# Designing a minibinder against a putative phage-associated protein from Planctomycetota

Target sequence: MRFRFDFEKTVQAAAVLLHHDEKRMSRLRLLKLLYIADRELLIESARTITGDHAYAMKNGPVLTQIYDLIKGEGSRAGEWDDFIHSDGYRVELKQEPGRSQLSKQEVEKLIQVAERFRNWDDFEISEYTHGFAEWKNNFHGDETMRIPWDEVLRAENKGELIAIAEKNSETSRYLDDLFGP

Starting binder: MSEEEEEFLQEAFAFLMQILFDMQMDVFKKAEKGNHPPVSGLRIILNRFEEQFDELLKEFRRRRRERRRRR

Every structure and effect described here was computed, not measured.

## Around the target's F123

The first candidate, L57Y, was predicted to bind better than the starting design. On the binder's second helix, tyrosine lay against the target's F123 as leucine had, perhaps adding favorable ring-to-ring contact. Binder K58 also reached F123, and on the first helix, binder F21 met target N59 and binder D26 paired with target K71. L57Y became the incumbent.

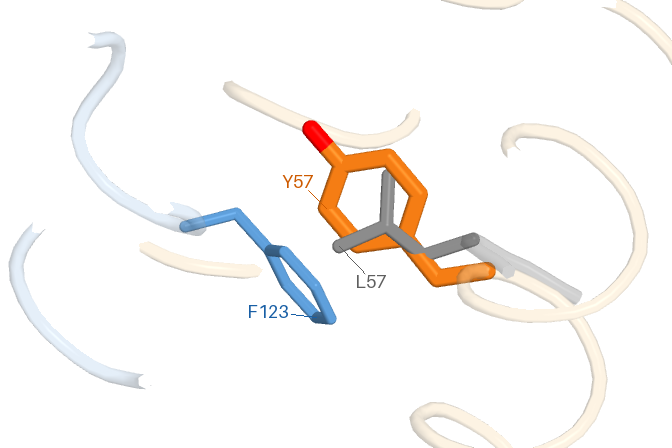
L57Y beside target F123, with the old side chain gray, the new one orange and target residues blue. Throughout, dashed lines are the polar contacts of just the one model drawn; only those that persist from model to model count as bonds in the text.

Y57W was predicted to perform worse than the incumbent. Tryptophan still touched the target's F123, so the contacts left the loss unexplained, but a larger ring was evidently no advantage.

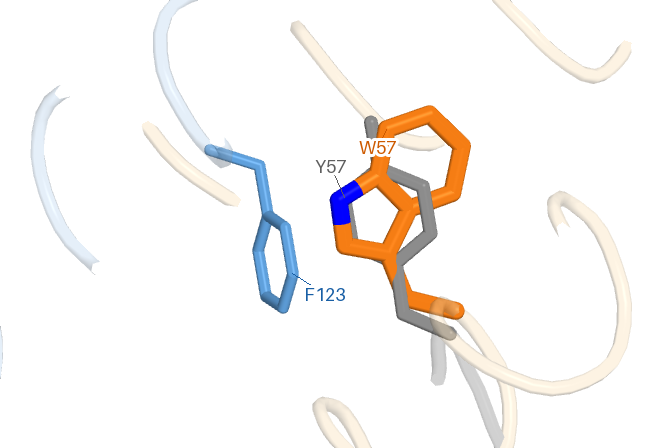
Y57W beside target F123.

The computed verdict on A14I was essentially unchanged binding. On the first helix, alanine had made no steady contact, whereas isoleucine reached the target's D121 and D122. Binder R61, however, lost its salt bridge to target D121 and its contact with F123, possibly cancelling the gain. The incumbent stayed.

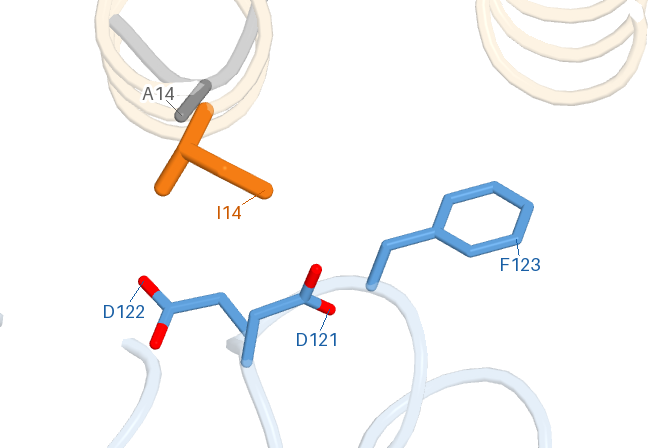
A14I with target D121, D122 and F123.

## Along the first helix and back to F123

F28D was predicted to strongly disfavor complex formation. The binder's phenylalanine had rested on target Y55, M57 and T144, and with aspartate no reliable complex emerged. A short, charged side chain presumably could not cover that largely nonpolar patch.

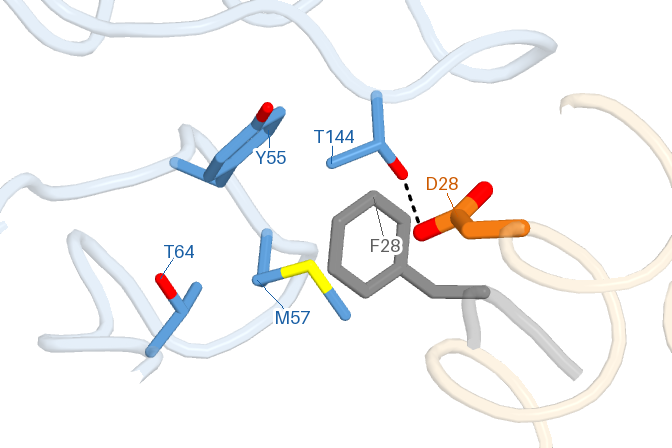
F28D with target Y55, M57, T64 and T144.

D26E+Y57L was predicted to be harmful to binding. The binder's longer E26 kept the salt bridge to target K71 and hydrogen-bonded to target Y67, but approached the like-charged target E73. Leucine still touched F123. Undoing the earlier tyrosine gain could account for the decline, so the effect of D26E remained uncertain.

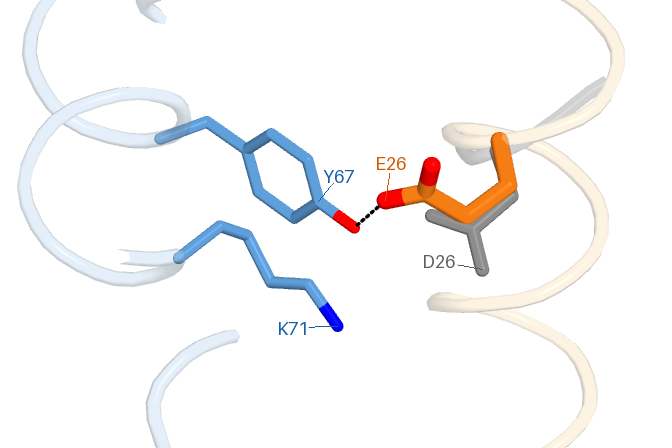
D26E with target Y67 and K71.

Incorporating Y57F was expected to reduce affinity. The ring stayed against the target's F123, and only the hydroxyl was removed. That suggested a role for tyrosine's polar tip, although no lost hydrogen bond was evident.

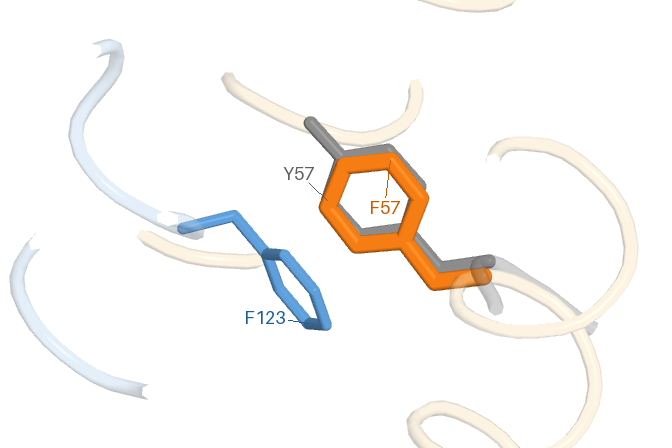
Y57F beside target F123.

F21W was predicted to bind far worse than the incumbent. The binder's F21 had nestled among target L28, L31, N59, V62 and Y67, and the tryptophan variant could not be placed with confidence. This mostly hydrophobic pocket was probably too tight for a double ring.

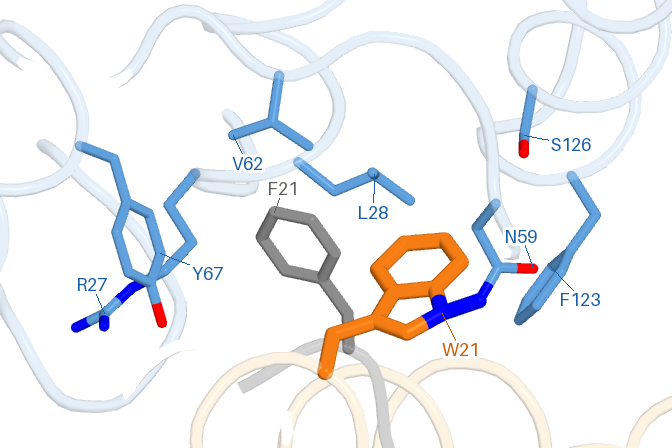
F21W with target R27, L28, N59, V62, Y67, F123 and S126.

Y57I was predicted to perform far worse than the incumbent. Isoleucine kept contact with the target's F123, and new contacts even appeared elsewhere, which did not explain so large a drop. Its branching next to the backbone may have fitted the helix or the target surface poorly.

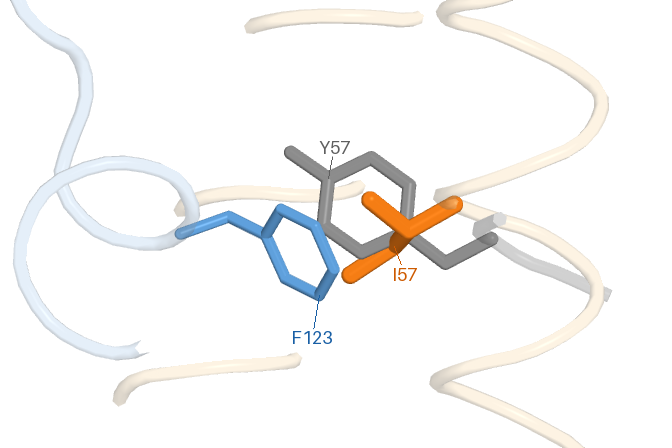
Y57I beside target F123.

## The target's D121, D122 and K58

The computed verdict on A14I+E51D was improved binding. Binder I14 again lay against target D121 and D122, while binder Q10 gained a hydrogen bond to D121 and binder R61 lost its bridge there. On the second helix, E51 had lacked a steady partner, but the shorter D51 formed a salt bridge with the target's K58. Since A14I alone had been neutral, E51D probably made the difference, though it may have needed the isoleucine. Both substitutions joined the incumbent.

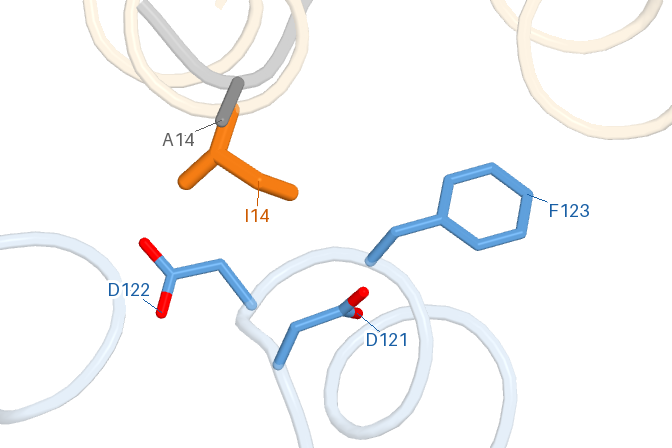
A14I with target D121, D122 and F123.

Q18N+Y57F was predicted to leave complex formation about the same. The binder's N18 kept glutamine's hydrogen bond to target D122 and its contact with Y89, but no longer reached target S26. In this incumbent, binder Y57 hydrogen-bonded to target D121. Phenylalanine gave up that bond, but binder R61 regained its bridge to D121, perhaps compensating. Neither substitution was kept.

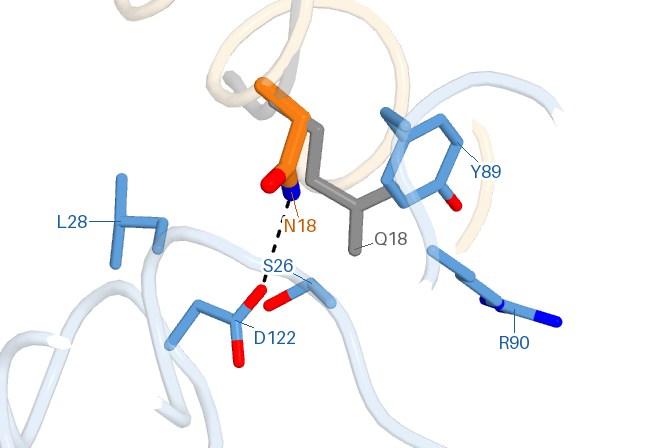
Q18N with target S26, L28, Y89, R90 and D122.

## The pocket at target L28 and its surroundings

F21H was predicted to be very harmful to binding. The binder's histidine touched target L28 and N59 but lost L31, V62 and Y67. A smaller, more polar ring apparently left the hydrophobic pocket underfilled. Together with F21W, this suggested a site closely matched to phenylalanine.

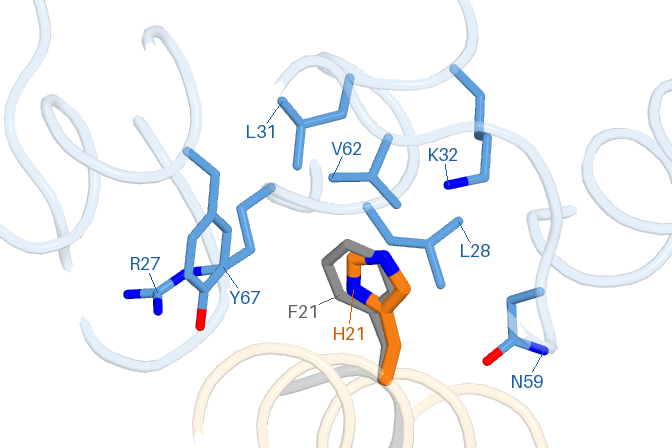
F21H with target R27, L28, L31, K32, N59, V62 and Y67.

Incorporating F21H+E50R was expected to reduce affinity sharply. Binder H21 now touched only target L28. On the second helix, R50 lay against target K58 as glutamate had and added a hydrogen bond to target N59. F21H alone had already caused a large drop, so E50R showed only that it could not rescue it.

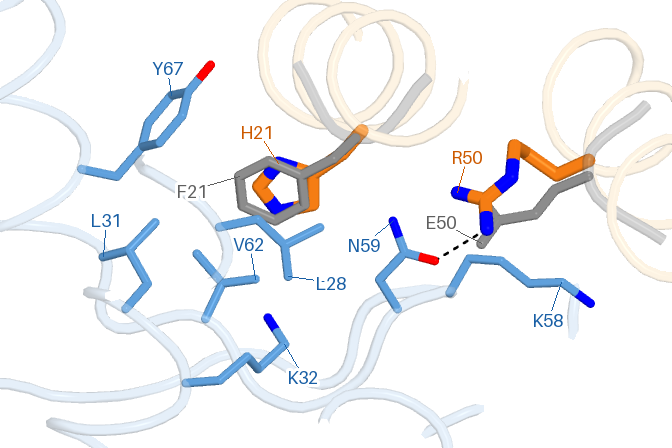
F21H+E50R with target L28, L31, K32, K58, N59, V62 and Y67.

I19W+K29R was predicted to bind far worse than the incumbent. On the first helix, I19 had leaned on target Y89 and K29 had paired with target D68, but the candidate gave no trustworthy arrangement. Arginine preserved the charge, making tryptophan's bulk the more natural suspect, though neither substitution was tested alone.

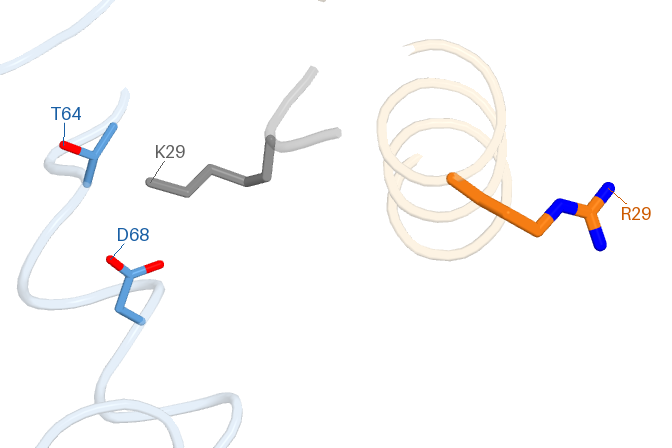
K29R with target T64 and D68, the variant laid onto the earlier design's pose.

## From the target's E127 to Y89 and the binder's tail

D54K was predicted to perform better than the incumbent. On the second helix, aspartate had touched target F123 while sitting near the negatively charged target E127. Lysine kept the F123 contact and formed a salt bridge with E127, so turning repulsion into attraction was the likely benefit. Binder Q24 also gained a hydrogen bond to target N59. D54K was carried forward.

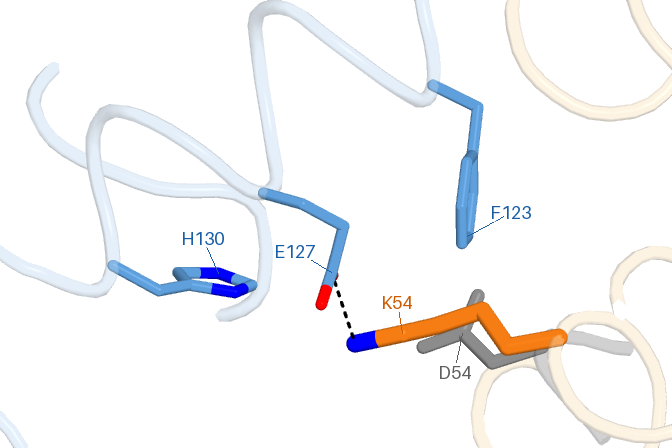
D54K with target F123, E127 and H130.

The computed verdict on Q18N alone was about unchanged binding. The binder's asparagine traded target S26 for Y89 and kept the hydrogen bond to target D122, which either amide seemed able to supply. Binder E11 gained a salt bridge to target R90, while binder D22 lost one to K71. The incumbent kept its glutamine.

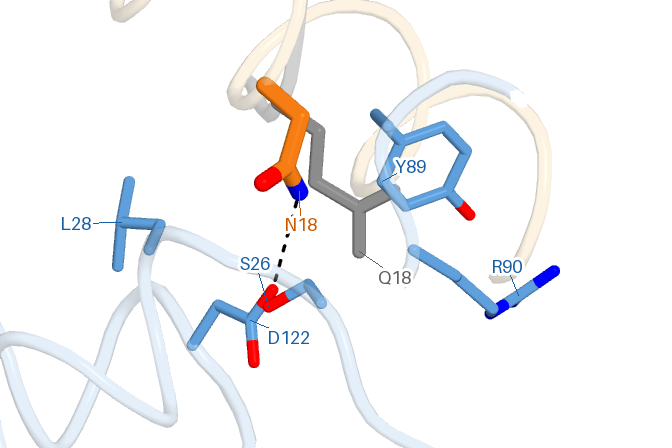
Q18N with target S26, L28, Y89, R90 and D122.

R67S was predicted to leave complex formation essentially unaffected. Near the binder's C-terminus, neither arginine nor serine made steady contact with the target, consistent with a position outside the interface. It was not adopted.

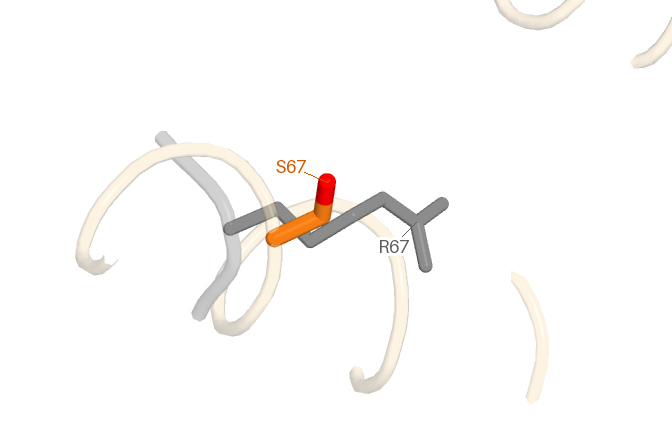
R67S, with no target residue close enough to be drawn.

D51W+K54W was predicted to be very harmful to binding. Binder W51 lay against target K58, and W54 spread over target N59, F123, S126, E127 and H130, but both positions lost their salt bridges. Broader contact apparently could not replace charge pairing on this polar surface, although the two substitutions' effects could not be separated.

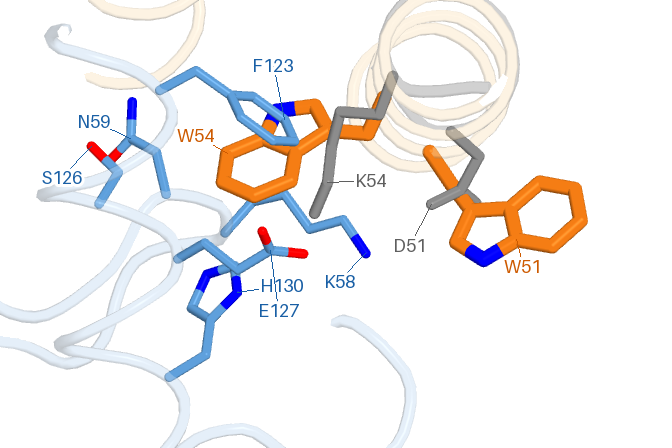
D51W+K54W with target K58, N59, F123, S126, E127 and H130.

## What the target wants

The best design carried A14I+E51D+D54K+L57Y and was predicted to bind far better than the start.

Final binder: MSEEEEEFLQEAFIFLMQILFDMQMDVFKKAEKGNHPPVSGLRIILNRFEDQFKELYKEFRRRRRERRRRR

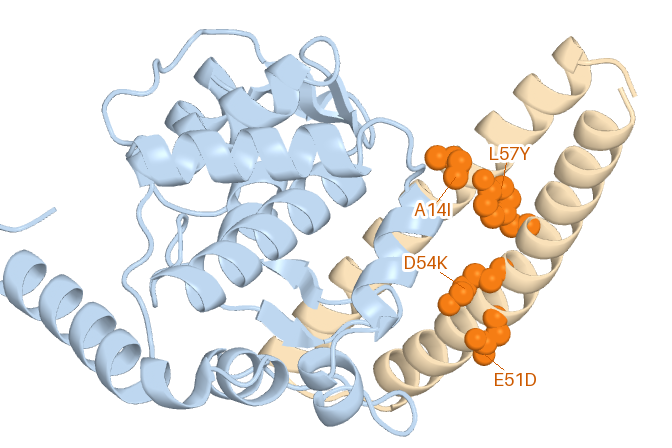
The final complex, with the target pale blue, the binder pale orange and side chains that differ from the start as orange spheres.

On the binder's first helix, the predictions favored phenylalanine at 21, in the pocket of target L28, L31, V62 and Y67, and at 28, over target Y55, M57 and T144. Binder M17 and M25 extended this hydrophobic face, and D22, D26 and K29 paired with target R27, K71 and D68, though their individual contributions went untested. Binder position 18 accepted either amide beside target D122, while isoleucine at 14 brought no gain alone.

On the second helix, the predictions favored tyrosine at 57 against target F123 and D121, lysine at 54 facing target E127, and probably aspartate at 51 facing target K58. They disfavored tryptophan or histidine at binder 21, aspartate at 28, tryptophan and especially isoleucine at 57, and the pairs I19W+K29R and D51W+K54W. Overall, they favored closely fitted aromatic anchors bordered by complementary charges.